Designing a minibinder for YvoA

YvoA is a bacterial transcriptional repressor of the helix-turn-helix type. Its site here combines a helical surface, bearing hydrophobic and charged side chains, with neighbouring strands and loops.

Target sequence: MTSMTNATAIALQKSNVSRYIQLAGLFRRRIETGEWDIGAKIPTVKELAEQCGVATMTIRQALDIIEGEGLIERYRAKGTFVVERPNRDLWCEVKTDWSGLLIARDNATIDILGDERGVMLPRRESDIGRPAPSYRHLKRRHSRAGAPFMIGDVYVDERISPLIPDESYSRITAMRIAHDLPGHTIEDAVQIVTIGSADLETATELNVSIGDPIAKVQRIAVDQHGDIVLLANGIYRGDMMKIEVKLR

The starting binder has 63 residues and two helices: GPAIDRLDAMLQEYIRQAREAKRYLRENPGGPEAERVRQILAFLRFLIGATSRIIEELIARAQ

A model of the two together, with the target as the first chain:
Amino acid sequence: MTSMTNATAIALQKSNVSRYIQLAGLFRRRIETGEWDIGAKIPTVKELAEQCGVATMTIRQALDIIEGEGLIERYRAKGTFVVERPNRDLWCEVKTDWSGLLIARDNATIDILGDERGVMLPRRESDIGRPAPSYRHLKRRHSRAGAPFMIGDVYVDERISPLIPDESYSRITAMRIAHDLPGHTIEDAVQIVTIGSADLETATELNVSIGDPIAKVQRIAVDQHGDIVLLANGIYRGDMMKIEVKLR
Amino acid sequence: GPAIDRLDAMLQEYIRQAREAKRYLRENPGGPEAERVRQILAFLRFLIGATSRIIEELIARAQ
């Protein structure tokens, strides 16, 4: 049995929602770190209530979250078992602020899968900016530790793309490319995230199953003239994505 | 606060729907809708984890 720390005092703040959310976080971290390994039988509701110093209802509410997330399964008369590990270490964080979008990922590689000229923008999820007459389209695959986690489609205004060294497309993020464009200032930008499921092409490209959860992220950058200088579509594996939203 | 309560209500709704999806799959493992229901369940599992983490962050910042 794992020794209780002062986590009980920290986890058991003011409200009932606060208590079971914090306990769910604690239990998730136990699964993540391997304190509760895949296949392990976790303590009973009564045992957890005693260990954490809370009512059994609070433990049930926390376990409902973990079960709903797919990390544990309850078997009548047999107990509760860990069935999946949270995949936090492989998550690709989707930044929600400009400065975070400019930072290159040190442990990721970018492979160019396609390079086409003279194309039109794909469907936009936002009406900001005016489309340019034509775009250069680069299809990119982002990998970490040899595993693909994102497929990207970058569209750069063809009047501007000659100003970008070709090696940049395999070295830096699309938003960094837009930010660094000579003679252009990004005056407006938007990021739209949509949850979806992998179709056949996406499943093949990301090495996942058809229907697995994915996040679709569209980013649009508009320069000082009102022109869309860059549009980037990213498709991320849902099990490898983190969305951080700062609410203060 | 009110924001946390609204997000918790959404979280509980996602959990309820995930349970319904799991029950359907247990009762109809090879049914014609089973693959579609697995897709829905995968989305719900993601939403539950994401929403739970957002609420946890809000609680930490309110302290």

All structures and binding effects below are computed, not observed. Each variant is built on and compared with the incumbent, the best design so far. Substituted positions are always the binder's, and their contact partners are the target's.

Q: Which way do D to F at position 8, R to N at 19, R to T at 45 and I to T at 48 shift affinity?

A: Sharply downward, by prediction. In the incumbent, helix 1 uses D8 to hydrogen-bond to target Y20 and R19 to pair with D64, while R45 and I48 on helix 2 lie against target E69. The variant cannot be docked reliably, so the cause is unresolved.

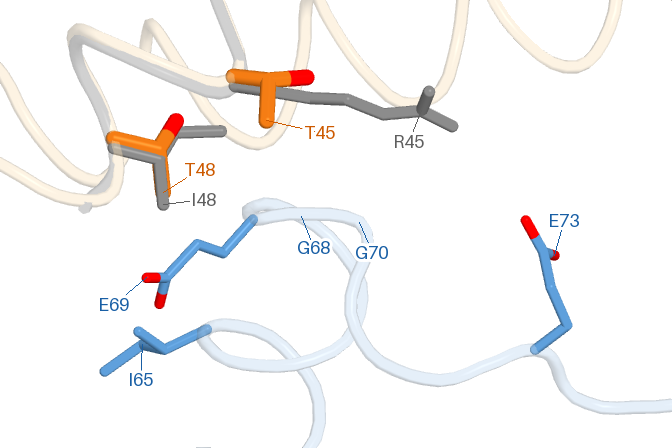
R to T at 45 and I to T at 48 on the earlier pose, near target G68, E69 and G70, with old side chains gray, new ones orange and target residues blue. The close-ups each come from a single predicted structure, whose polar contacts are dashed; only those that persist from model to model count as bonds in the text.

Q: How does A to L at position 18 change affinity?

A: It probably lowers it. Either helix 1 side chain only grazes target G68, but the binder shifts, gaining hydrogen bonds elsewhere while D8 and I48 lose packing on target Y20 and E69. Leucine may be too bulky here.

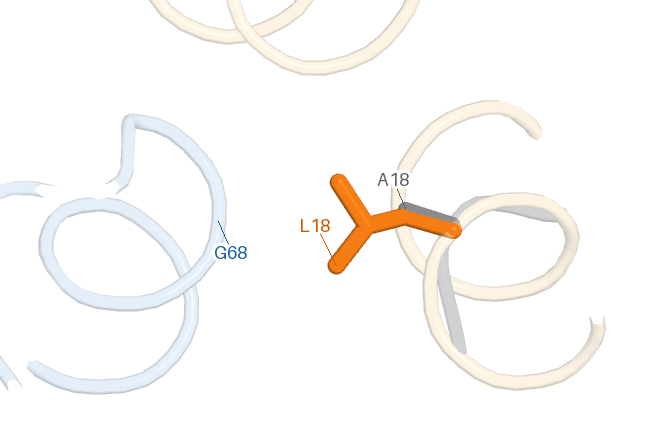
A to L at 18 beside target G68, with the old binder overlaid on the new pose.

Q: Do R to M at position 45 and I to L at 55 do anything to binding?

A: Yes, they are predicted to strengthen it, and both carry forward. These helix 2 positions keep their partners, target E69 and G70 for 45 and I21 for 55. The pose shifts, and binder K22 trades salt bridges with target E67 and E73 for a backbone hydrogen bond to E67. The contacts offer no clear explanation.

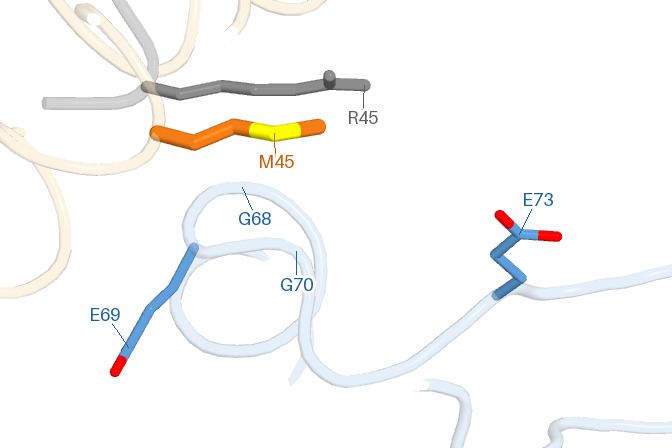
R to M at 45 near target E69 and G70.

Q: Which way does M to H at position 10 shift affinity?

A: Likely upward, and H10 joins the incumbent. Methionine has no lasting partner, whereas histidine packs on target K242. As the pose adjusts, binder Y14 hydrogen-bonds to the backbone of target I243, and binder E20 and A21 reach L247. The gain plausibly comes from seating more of helix 1 along this loop.

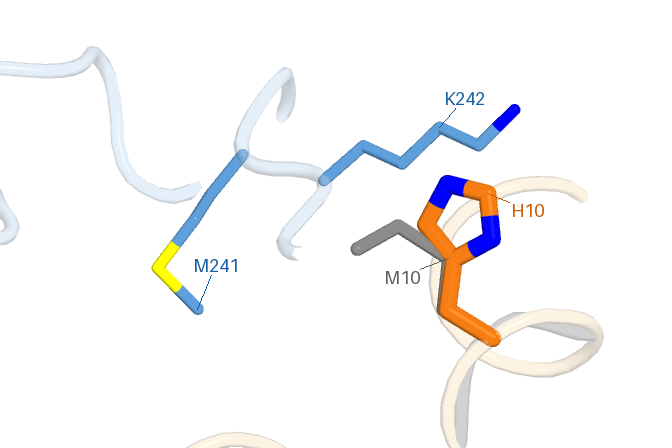
M to H at 10 near target M241 and K242, with the old binder overlaid on the new pose.

Q: How do L to I at position 11, Y to L at 14, E to L at 20 and R to S at 61 change affinity?

A: They probably lower it greatly. Helix 1 loosens from target I65 and loses I243, L247 and, as the pose shifts, K242. On helix 2, serine gives up arginine's salt bridge to target D212 and hydrogen bond to the G211 backbone. Any of these losses could contribute.

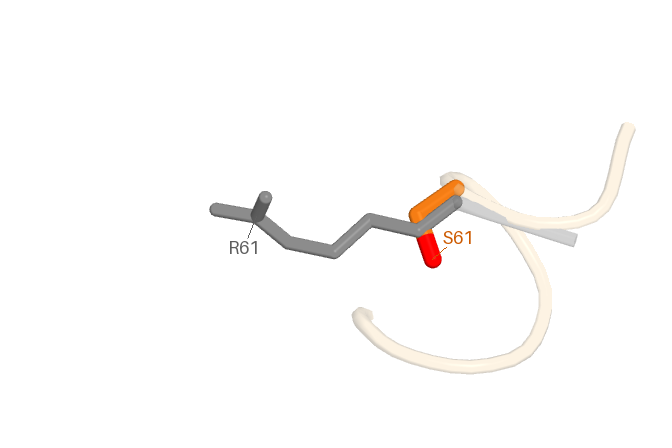
R to S at 61, with the old binder overlaid on the new pose and no target residue near enough to draw.

Q: Do Q to M at position 17, V to T at 37, M to R at 45 and I to V at 48 affect binding?

A: Yes, they should strengthen it, and this variant becomes the incumbent. On helix 1, M17 replaces a hydrogen bond to the target V245 backbone with packing on V245 and L247, hydrophobic partners suited to methionine. On helix 2, T37 still only brushes L247, V48 keeps I65, G68 and E69, and R45 adds G70. Binder K22 regains its salt bridges. No single substitution can be credited.

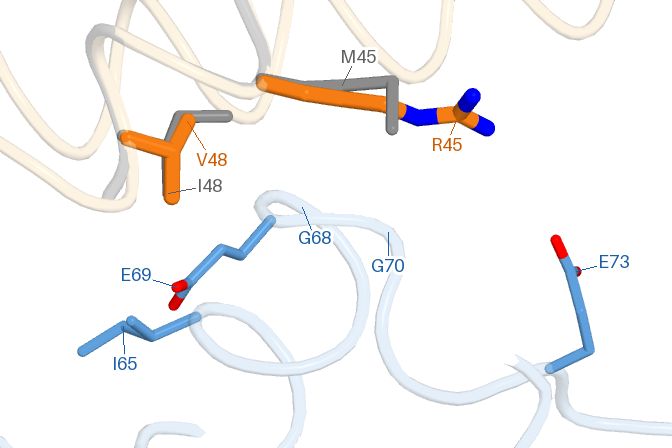
I to V at 48 and M to R at 45 near target I65, G68, E69 and G70.

Q: Which way do Y to N at position 14, M to V at 17, R to T at 19 and R to Q at 45 shift affinity?

A: Likely downward. Q45 keeps its partners, but the shorter helix 1 side chains lose the hydrogen bond to target I243, packing on V245 and the salt bridge to D64, respectively. Reach appears to matter along this helix.

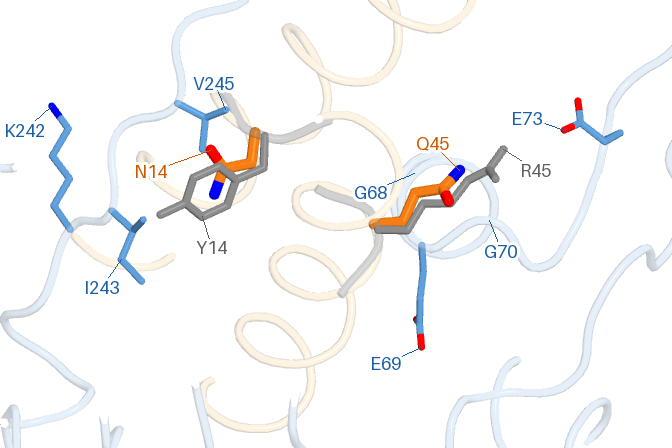
R to Q at 45 and Y to N at 14 near target E69, G70 and I243.

Q: How does F to E at position 46 change affinity?

A: It probably lowers it. The helix 2 phenylalanine covers target L90, W91, C92 and V193, while glutamate retains only C92. This largely nonpolar patch presumably suits a ring better than a charge that prefers water.

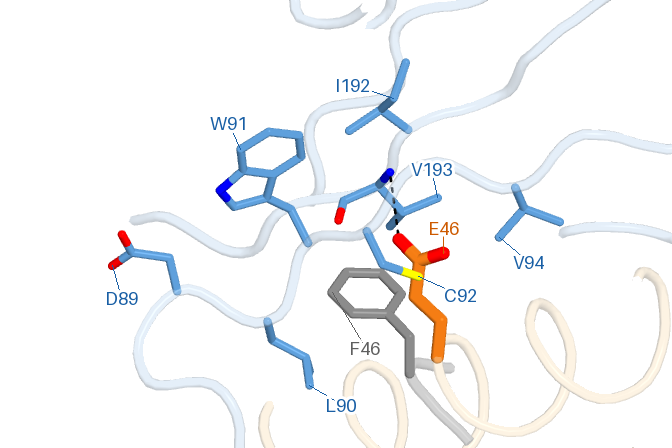
F to E at 46 near target L90, W91, C92 and V193.

Q: Do F to W at position 43, R to Y at 53, E to P at 57 and I to L at 59 affect binding?

A: Yes, they are expected to weaken it. W43 adds target C92 and Q191, but Y53 forfeits the E69 salt bridge and L59 loses Q22. P57 still touches P213, though proline may distort helix 2, which carries all these substitutions. Binder R61 also loses its hydrogen bond to target G211.

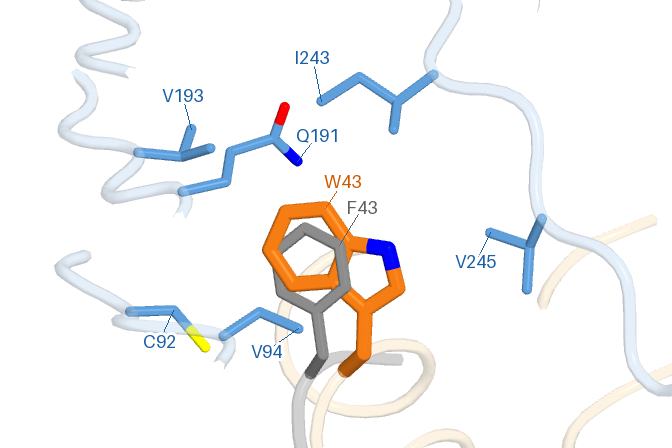
F to W at 43 among target C92, V94, Q191, V193, I243 and V245.

Q: Which way do D to W at position 5, D to L at 8, M to I at 17 and A to M at 21 shift affinity?

A: Likely downward. W5 gains packing on target A11, L12 and V17, but L8 cannot hydrogen-bond to Y20. Farther along helix 1, binder I17 scarcely reaches V245, and M21 moves from L247 to V245. Contacts with target K242 and I243 disappear too, perhaps outweighing the new packing.

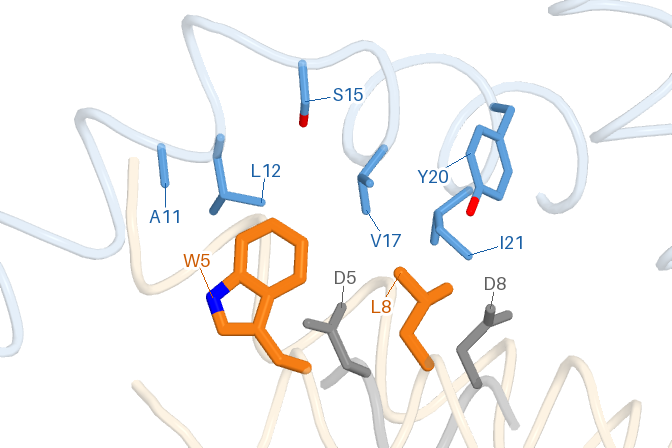
D to L at 8 and D to W at 5 near target A11, L12, V17 and Y20.

Q: How does R to S at position 6 change affinity?

A: It probably leaves it unchanged, and the incumbent stays. This helix 1 arginine only skims target D239 and M240, and serine has no regular partner, so little seems at stake.

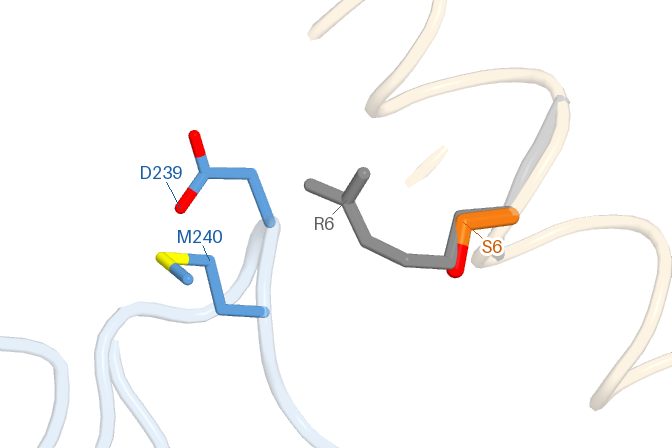
R to S at 6 near target D239 and M240.

Q: Do I to V at position 4, R to D at 19, E to D at 56 and I to F at 59 affect binding?

A: Yes, the prediction is weaker binding. V4 packs on target V17, and F59 exchanges Q22 for V17. D19 cannot pair with acidic target D64, while D56 on helix 2 touches I21 but loses R28 and R29. The missing salt bridges are a plausible cause.

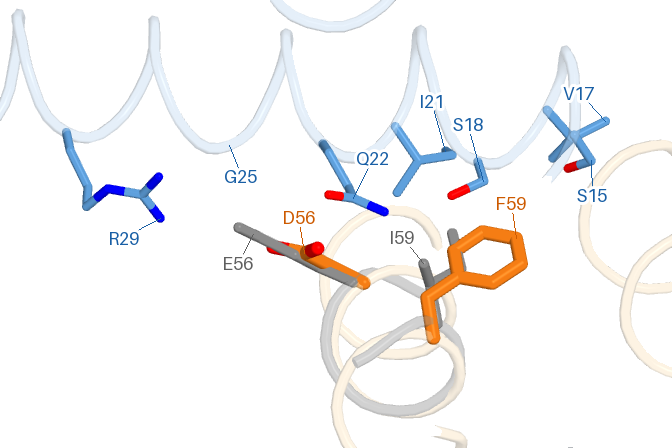
I to F at 59 and E to D at 56 near target V17, S18, I21 and R29.

Q: Which way do I to Y at position 4, H to D at 10, S to Y at 52 and L to I at 55 shift affinity?

A: Likely downward. Y4 finds no partner, while D10 and I55 keep target K242 and I21. On helix 2, Y52 swaps a hydrogen bond to R28 for packing and backbone hydrogen bonds around I21 and G25. Binder E56 also loses target R28, so the large ring may disturb its neighbours.

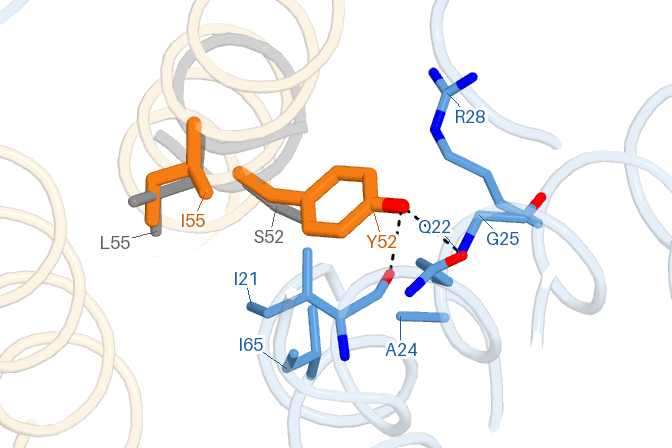
S to Y at 52 and L to I at 55 near target I21, A24, G25 and R28.

Q: How do R to Q at position 45 and Q to L at 63 change affinity?

A: They probably leave it unchanged, and neither is kept. Q45 still lies against target E69 and G70, suggesting its charge is dispensable. At the binder's tip, position 63 moves from target Q13 to K14. Lost contacts with E67 and P213 elsewhere carry no evident net cost.

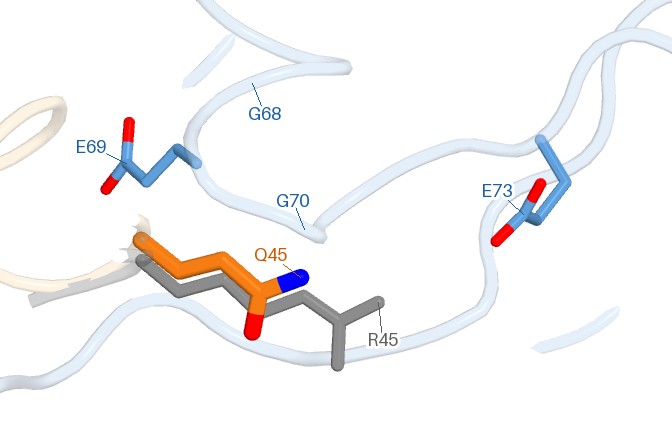
R to Q at 45 near target E69 and G70.

Q: Do I to N at position 40 and R to Y at 45 do anything to binding?

A: Not really; the predicted effect is neutral, so the incumbent stands. On helix 2, N40 adds hydrogen bonds to the backbone of target K246 and L247, and Y45 adds G68. Other residues reach target R248. The contacts do not explain why these additions bring no gain.

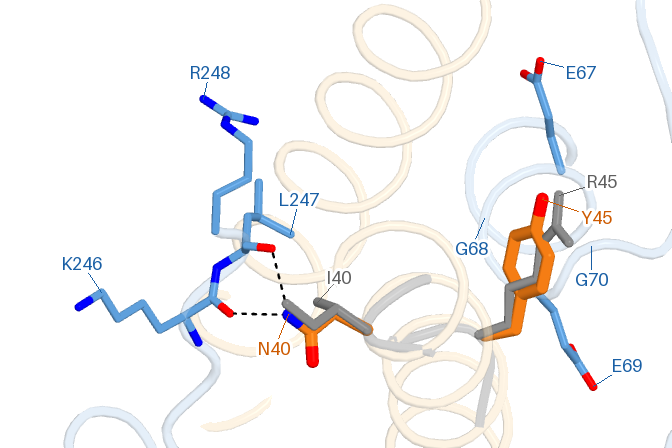
R to Y at 45 and I to N at 40 near target G68, E69, K246 and L247.

Q: Which way do A to P at position 9, H to Q at 10, Y to F at 14 and V to I at 48 shift affinity?

A: Likely downward. F14 packs on target I243 but lacks the hydroxyl to bond to its backbone, a role Q10 takes up. I48 keeps the same partners, while binder F43 loses I243. P9 makes no lasting contact but may destabilize helix 1.

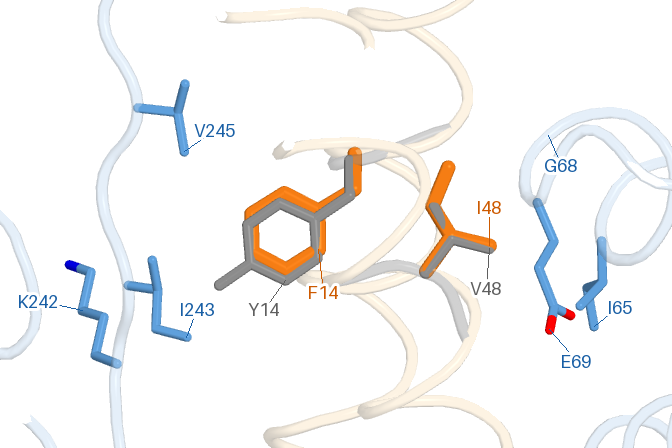
V to I at 48 and Y to F at 14 near target I65, E69 and I243.

Q: How do A to V at position 50 and R to V at 61 change affinity?

A: They probably lower it. V50 keeps target I195 and adds M241, but V61, near the end of helix 2, loses G211 and D212. The lost polar anchor is a likely cause, though crowding at 50 remains possible.

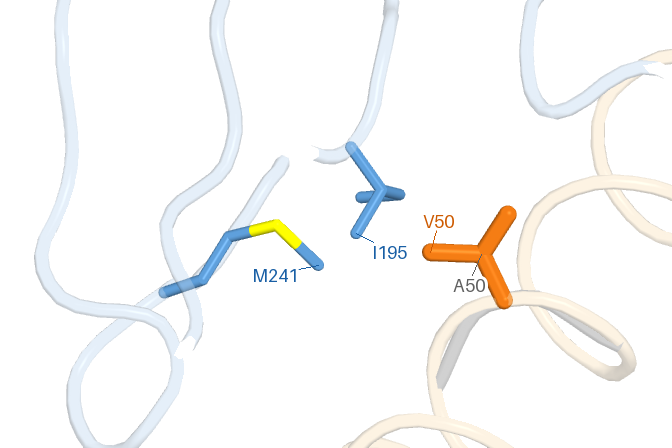
A to V at 50 near target I195 and M241.

Q: Do F to L at position 43, R to E at 53, I to Q at 59 and R to N at 61 affect binding?

A: Yes, they are predicted to weaken it greatly. L43 retains target I243 but loses V94, V193 and V245. E53 pairs with R28 yet faces like-charged E69. Q59 trades packing on target S18, I21 and Q22 for V17 and an S18 backbone hydrogen bond, and N61 loses G211 and D212. With helix 2 so altered, the pose shifts and helix 1 sheds contacts too.

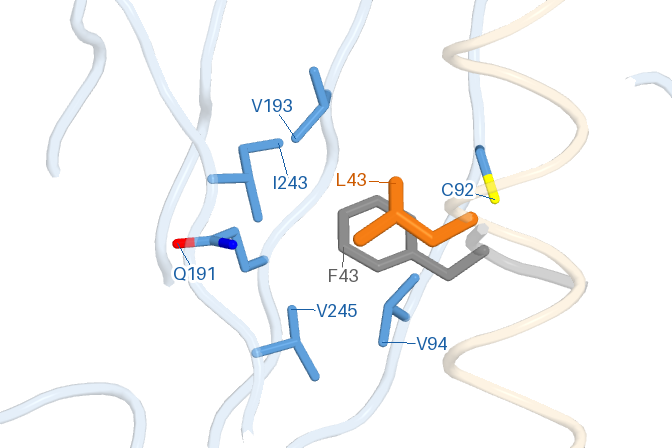
F to L at 43 among target V94, V193, I243 and V245.

The best design is the incumbent carrying H10, M17, T37, V48 and L55, with R45 restored. Its modelled interface is confident, and its predicted binding is far better than the start's.

Final sequence: GPAIDRLDAHLQEYIRMAREAKRYLRENPGGPEAERTRQILAFLRFLVGATSRILEELIARAQ

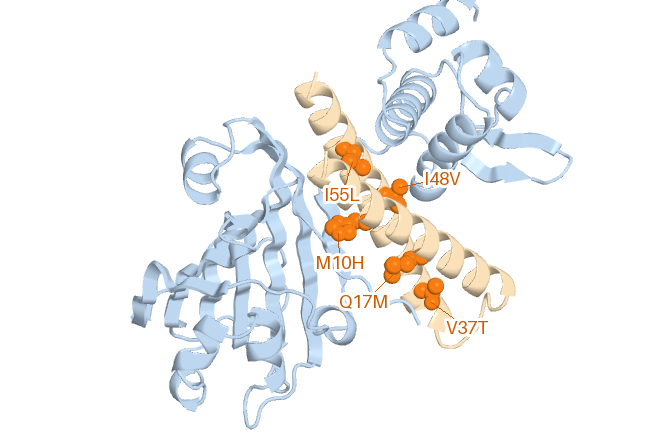
The final complex, with the target pale blue, the binder pale orange and side chains that differ from the start as orange spheres.

The predictions favor a binder that spans the target's helices, strands and loops. On helix 2, they favor F43 and F46 over the nonpolar patch around target V193, and aliphatic side chains at 48 against I65 and at 55 and 59 against I21. On helix 1, they favor H10 against target K242, Y14 bonding to the I243 backbone, and flexible, hydrophobic M17 over V245 and L247.

The favored polar anchors are binder D8 to target Y20, R19 to D64, S52 to R28, R53 to E69, E56 to R28 and R29, and R61 to G211 and D212. Positions 6 and 45 appear more tolerant.

The predictions discourage leucine at 18 and glutamate at 46, each tested alone. Less certainly, since the evidence comes from combined substitutions, they discourage helical prolines, a bulky ring at 52, and giving up polar anchors for extra packing.